Our target is a protein of the C_GCAxxG_C_C family, from Desulfovibrionaceae.

Its sequence: MSCAQALATTYADLVGLREEQAKALASGFGLGMGRKQTCGALTVALMLSGLAGKGDACASLMDAFEKEMGSTQCAFFVDQFGYSRCRDLLRFVSRQLNERAFG

The site is mostly helical and joins two stretches of the target: A6 to E19, and C86 to the terminal loop residues F102 and G103.

We start from this 91-residue minibinder: QSILDRFDEFLRGEISKAEFNQVLLEADSLSRAEQVRIAKEMARRLLDFARRNARSEREFRDIIYSLRNPIRRFTLVTGSLSDDEFEALFQ

Predicted starting complex, target first:
Amino acid sequence: MSCAQALATTYADLVGLREEQAKALASGFGLGMGRKQTCGALTVALMLSGLAGKGDACASLMDAFEKEMGSTQCAFFVDQFGYSRCRDLLRFVSRQLNERAFG
Amino acid sequence: QSILDRFDEFLRGEISKAEFNQVLLEADSLSRAEQVRIAKEMARRLLDFARRNARSEREFRDIIYSLRNPIRRFTLVTGSLSDDEFEALFQ
Repeated sequence: MSCAQALATTYADLVGLREEQAKALASGFGLGMGRKQTCGALTVALMLSGLAGKGDACASLMDAFEKEMGSTQCAFFVDQFGYSRCRDLLRFVSRQLNERAFG
Repeated sequence: QSILDRFDEFLRGEISKAEFNQVLLEADSLSRAEQVRIAKEMARRLLDFARRNARSEREFRDIIYSLRNPIRRFTLVTGSLSDDEFEALFQ
């Protein structure tokens, strides 16, 4: 299960999604949409924020992610570190979600 | 006292999963050892709760599956357990 799917399933209950719906929605965003583009965990965090009624703050979340983690792009992390940063990315976005949407 | 007591309140239906999720904001003040201990204890309490309240094996699994996400969010926010370690708590 990708980092995107892990985040989506972990928060599915708070946004009224079934686990299988959350997995399905997140399935296309692994490895930066399969092209090492925008981090899938970040993309899912934006979608969860939207479901929580906080979607208008998406630029702020993107900016915070880039500032703290160094980039929004999967290639930045994978090309330099492999998958070793995935846990840190998930930890960061889950903290942001709890503060911004679910706190 | 606070996180585990609030988790018991959640299991009893006295606070919602959204209300319990707000309690997770307190988790950063805990040491790594405390975070691990609390995650494991919440899992133990959920398993005990499910055993006391389930009438069948299917209902036992349904209770676990429906109520374990607050624990997963705690382990994710703290980094206290890997995904594999989290899943192992319920296998």

Its helix 4 lies across target T10, D13 and S94, while helix 2 reaches L14, N98 and the target's tail. All structures here are computed, and each mutation's effect is judged from a prediction, not a measurement. Every variant is built on, and compared with, the best design so far, which we call the reference.

## Variant 1: L76N

We begin in helix 4 with L76N, and predicted affinity decreases. The leucine rests against target T10, L90 and S94, whereas asparagine only grazes them. Hydrogen bonds appear elsewhere, but they apparently cannot make up for the lost nonpolar packing.

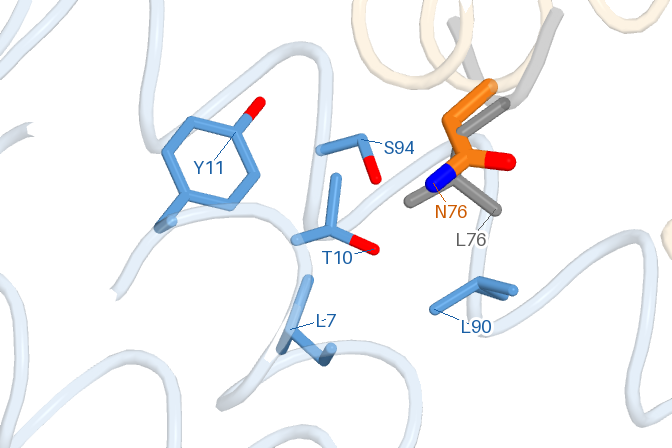
L76N near target T10, L90 and S94, with the old side chain gray, the new one orange and target residues blue. Each close-up shows one of several predicted models, with close polar atoms joined by dashes; the text counts only contacts that most of the models share.

## Variant 2: R72D+R73K

With R72D+R73K, predicted affinity is far lower. Both helix 4 arginines touch target T10, and R73 also contacts Y11 and L14 and forms a salt bridge with D13. The variant cannot be placed reliably on the target, so we have no new contacts to read and cannot divide the blame.

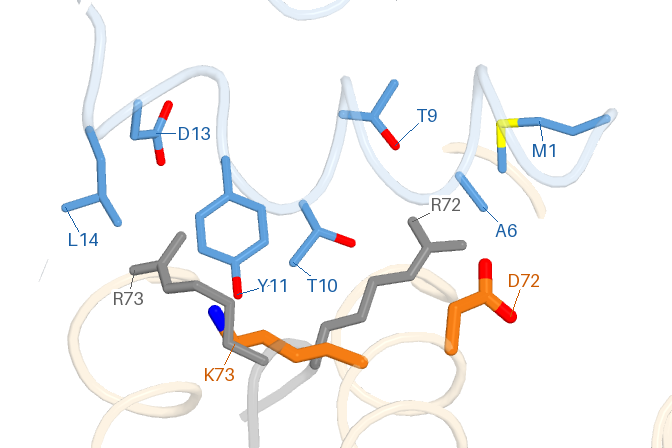
R72D+R73K near target T10, Y11, D13 and L14.

## Variant 3: D83L

D83L, in helix 5, is expected to be a stronger binder and becomes the reference. Aspartate hardly reaches target A6, while leucine settles against it, plausibly a better match for alanine's methyl group. Binder K17 and E85 also gain salt bridges to target D13 and R87, respectively.

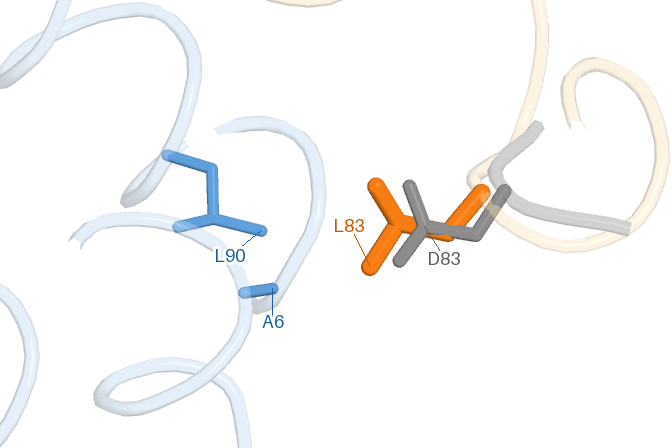
D83L beside target A6 and L90.

## Variant 4: R73Y+V77F

Predicted affinity decreases sharply with R73Y+V77F. Tyrosine still touches target T10 and Y11, but loses L14, the D13 salt bridge and a hydrogen bond to T10's backbone. Phenylalanine shifts position 77's packing from target S94 and R95 to R95 and N98. Lost charge, added bulk or both could be responsible.

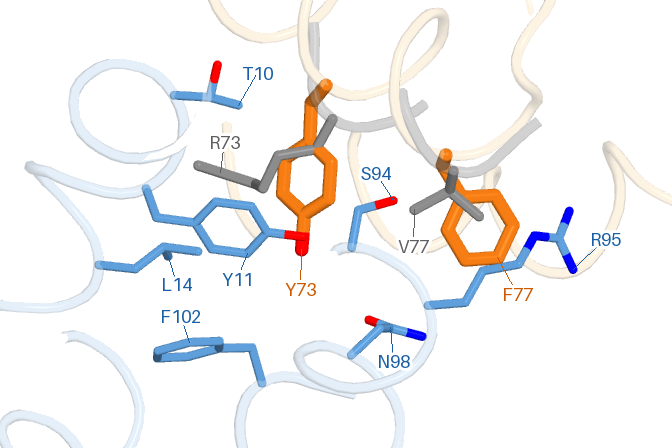
R73Y+V77F among target T10, Y11, R95 and N98.

## Variant 5: A18R+D28P

Next comes A18R+D28P in helix 2, and predicted affinity is much higher. Where alanine only brushes target L14, arginine reaches the tail, hydrogen-bonding to A101's backbone and lying against F102. Proline trades a salt bridge with target R95 for packing, and binder N21 gains a bond to target F102's backbone. A firmer hold on the tail may explain the gain, though neither mutation is isolated. Both carry forward.

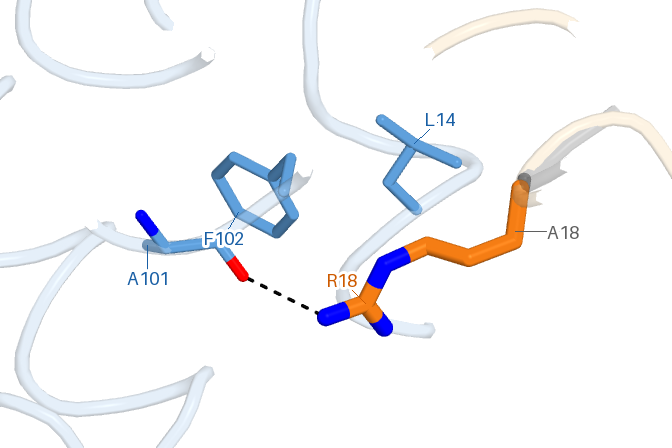
A18R with target L14, A101 and F102.

## Variant 6: R68K

R68K leaves predicted affinity essentially unchanged. Neither side chain makes a lasting target contact from this helix 4 position. Binder R72 loses its salt bridge to target E19, apparently at little cost. We keep the reference.

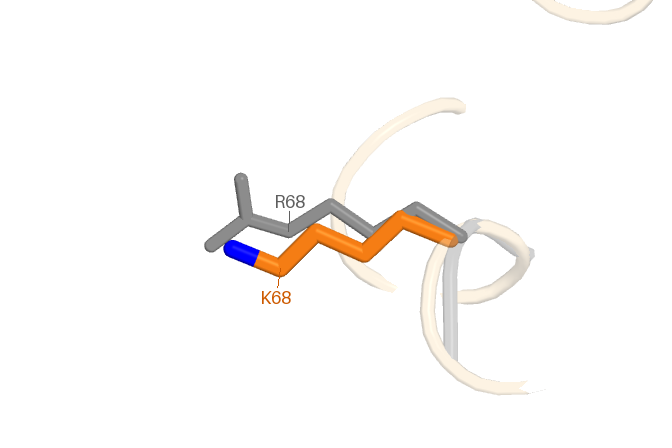
R68K, with no target residue close enough to show.

## Variant 7: Q22R

For Q22R, in helix 2, predicted affinity is about the same. Both residues lie against target G103, and arginine adds a hydrogen bond to its backbone, perhaps worth little at a chain end where water competes. The mutation is set aside.

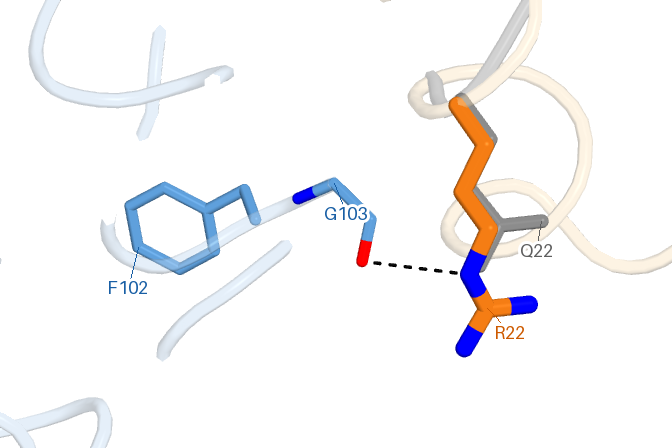
Q22R beside target F102 and G103.

## Variant 8: L25Y+R32E

L25Y+R32E is expected to be a much weaker binder. Leucine sits against target N98 and E99, but the larger tyrosine meets G103 instead. In helix 3, glutamate removes a like-charge pairing with target R87 yet finds no steady partner. The displaced packing is a plausible cause, but we cannot separate the two mutations.

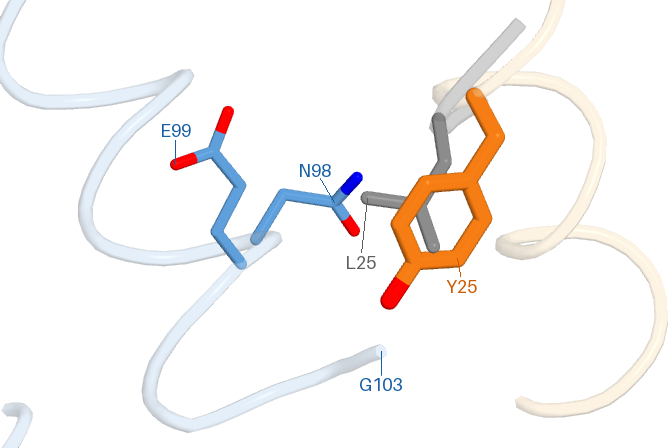
L25Y near target N98, E99 and G103.

## Variant 9: F74Y

With F74Y, predicted affinity is lower. Neither ring holds a target contact from this spot in helix 4, yet binder K17, P28 and L76 each lose some packing. The added hydroxyl may act indirectly, by changing how the binder's helices sit.

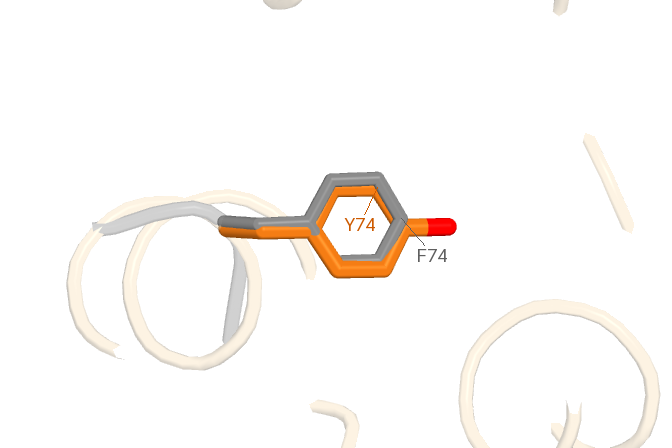
F74Y, with no target residue near enough to draw.

## Variant 10: E85W

Predicted affinity holds roughly steady with E85W, so the reference stays. The helix 5 glutamate only skims target R87 by now, and tryptophan finds no stable contact. A large hydrophobic ring presumably needs a surface to cover before it can help.

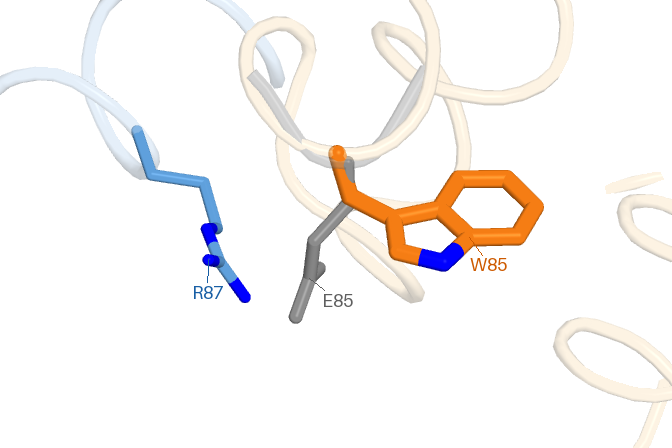
E85W near target R87.

## Variant 11: R72L+L83I

For R72L+L83I, predicted affinity decreases greatly. Leucine at 72 still touches target T10, but cannot make arginine's hydrogen bonds to T9 and T10 or its salt bridge to E19. Position 83 is only lightly engaged before and after, which suggests, without proving, that the polar losses matter more.

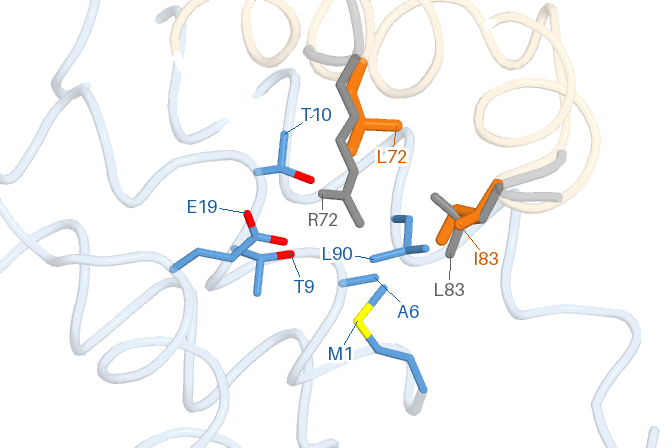
R72L+L83I with target A6, T9, T10, E19 and L90.

## Variant 12: L76Q

L76Q is expected to be a weaker binder. Glutamine meets the same target residues as leucine, T10, L90 and S94, although binder V77 loses a backbone hydrogen bond to S94. Taken with L76N, this suggests that the patch prefers a nonpolar side chain, since burying an amide strips away its water.

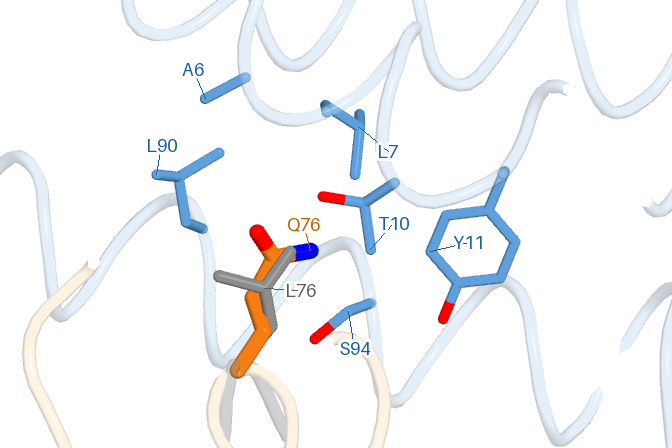
L76Q against target T10, L90 and S94.

## Variant 13: R73Q+L83I

Predicted affinity is far lower for R73Q+L83I. Glutamine retains target T10 and Y11 but gives up L14, the D13 salt bridge and the bond to T10's backbone. Isoleucine gains packing against target C3, A6 and L90, apparently too little to compensate.

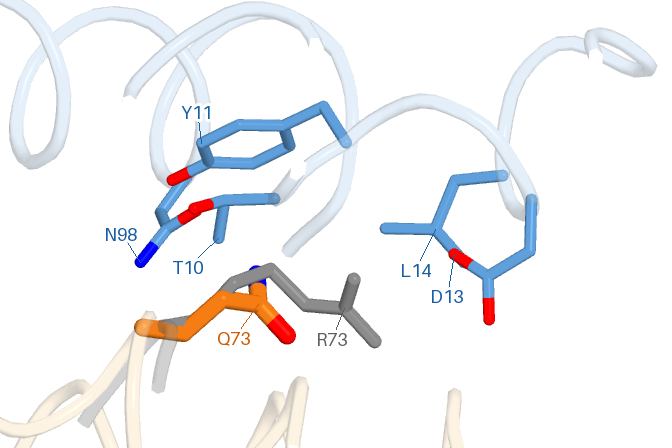
R73Q among target T10, Y11, D13 and L14.

## Variant 14: G79S+L81A

Two loop mutations, G79S+L81A, leave predicted affinity about level. Serine keeps the backbone hydrogen bond to target R87, adds another and touches R91, while position 81 stays at the fringe of R87. Binder K17 meanwhile loses its salt bridge to target D13, so the changes may cancel. Neither mutation is kept.

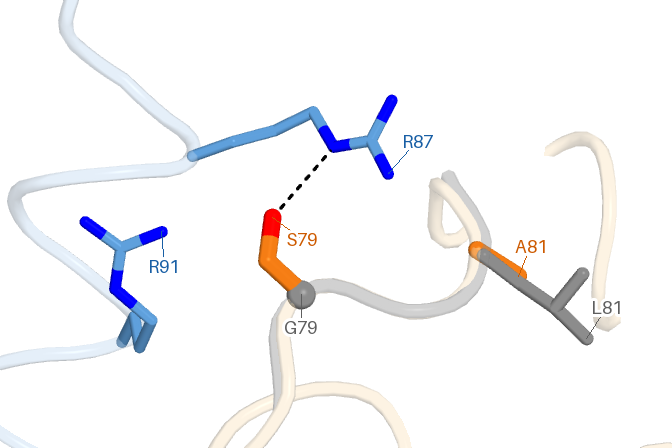
G79S+L81A near target R87 and R91.

## Variant 15: N21W

With N21W, predicted affinity decreases steeply. Asparagine hydrogen-bonds to both target N98 and the backbone of F102, while tryptophan holds only N98. Its helix 2 neighbours R18, Q22 and L25 all lose packing, as though the bulky ring pushes the target's tail away.

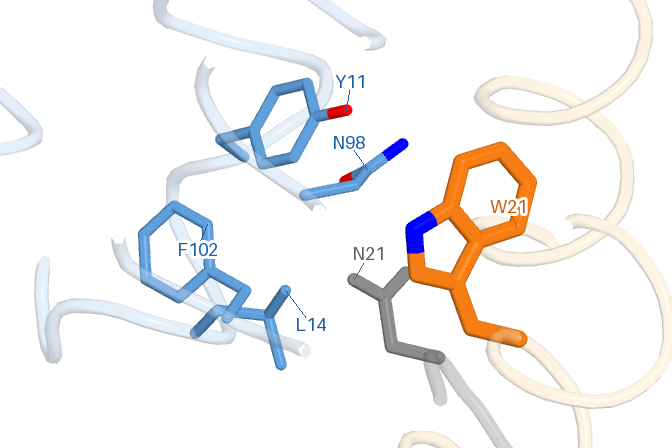
N21W beside target N98 and F102.

## Variant 16: Q22R+F86A

Predicted affinity increases with Q22R+F86A, which becomes the reference. Position 22 still lies against target G103, and position 86, in helix 5, has no steady target contact either way. Q22R alone made little difference, pointing to F86A or the combination. The effect may be indirect: binder L83 gains packing with target L90, and binder R68 replaces R72 as the partner of target E19.

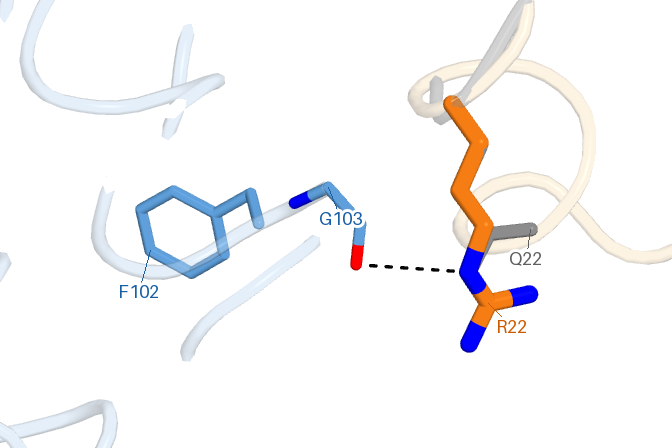
Q22R next to target F102 and G103.

## Variant 17: L24M+N69P

L24M+N69P is expected to be a weaker binder. Methionine loses only a glancing contact with target N98. Proline still touches target D13, but forfeits asparagine's hydrogen bonds to D13 and the backbone of T9 and T10, and may strain helix 4. That makes it the likelier cause, though it is not tested alone.

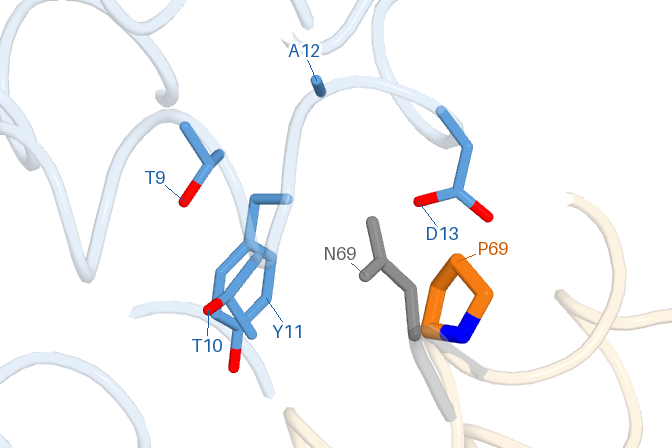
N69P near target T9, T10 and D13.

## Variant 18: N21M+L81E

For N21M+L81E, predicted affinity is much lower. Methionine rests against target N98 without asparagine's hydrogen bonds to N98 and F102, while position 81 remains marginal to target R87. Together with N21W, this suggests that binder position 21 needs a compact polar group.

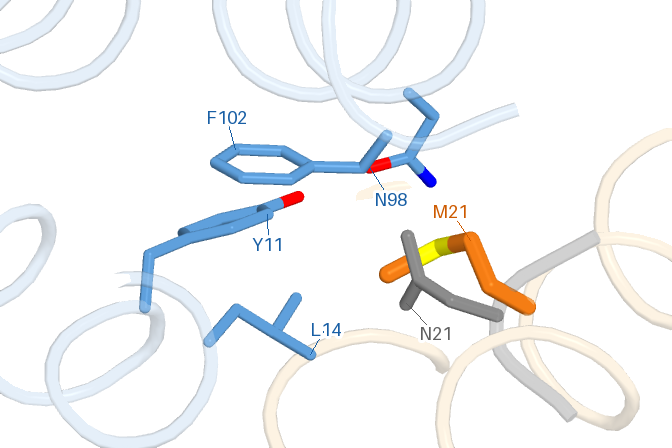
N21M with target N98 and F102.

## Variant 19: L25A+R73K

L25A+R73K is expected to be a far weaker binder. Alanine falls short of target N98 and E99. Lysine preserves the positive charge but contacts only target Y11, suggesting that charge alone cannot replace arginine's reach and hydrogen bonding. Either loss could contribute.

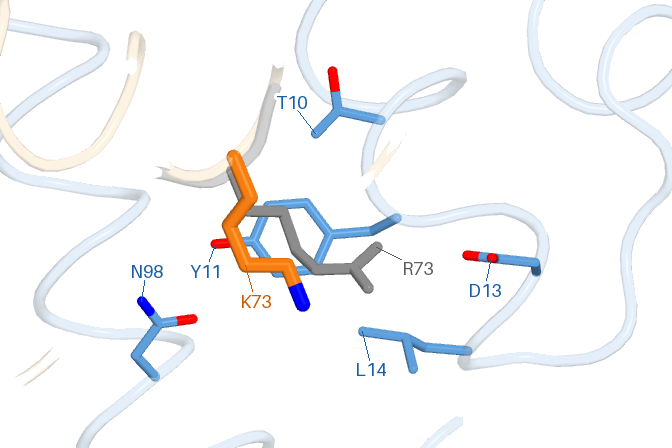
R73K among target T10, Y11, D13 and L14.

## What this target wants

The best design is variant 16, carrying A18R+Q22R+D28P+D83L+F86A, and its predicted affinity is far higher than the starting design's.

Its sequence: QSILDRFDEFLRGEISKREFNRVLLEAPSLSRAEQVRIAKEMARRLLDFARRNARSEREFRDIIYSLRNPIRRFTLVTGSLSLDEAEALFQ

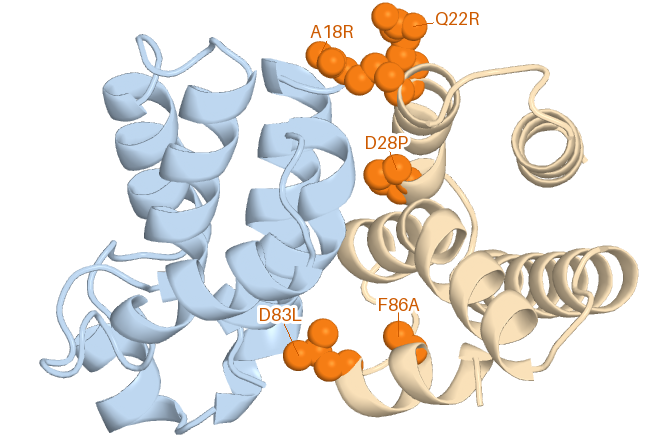
The final complex, with the target pale blue, the binder pale orange and side chains that differ from the start as orange spheres.

Along binder helix 4, the predictions favor polar side chains that grip target T9, T10 and D13: asparagine at 69 and arginines at 72 and 73. Every variant replacing one has lower predicted affinity, though each also carries a second mutation. Beside them, the predictions favor leucine at 76 and 83, covering target T10, L90 and A6.

Along binder helix 2, they favor a close fit to the target's C-terminal end: a compact asparagine at 21, leucine at 25, and arginine at 18 together with proline at 28.

They argue against amides at binder position 76, bulky residues at 21, tyrosine at 74 and probably any swap for the arginine at 73. Extra hydrogen bonds at the rim, from 22 or 79, bring no clear predicted gain, so the central polar network and the nonpolar packing beside it come first.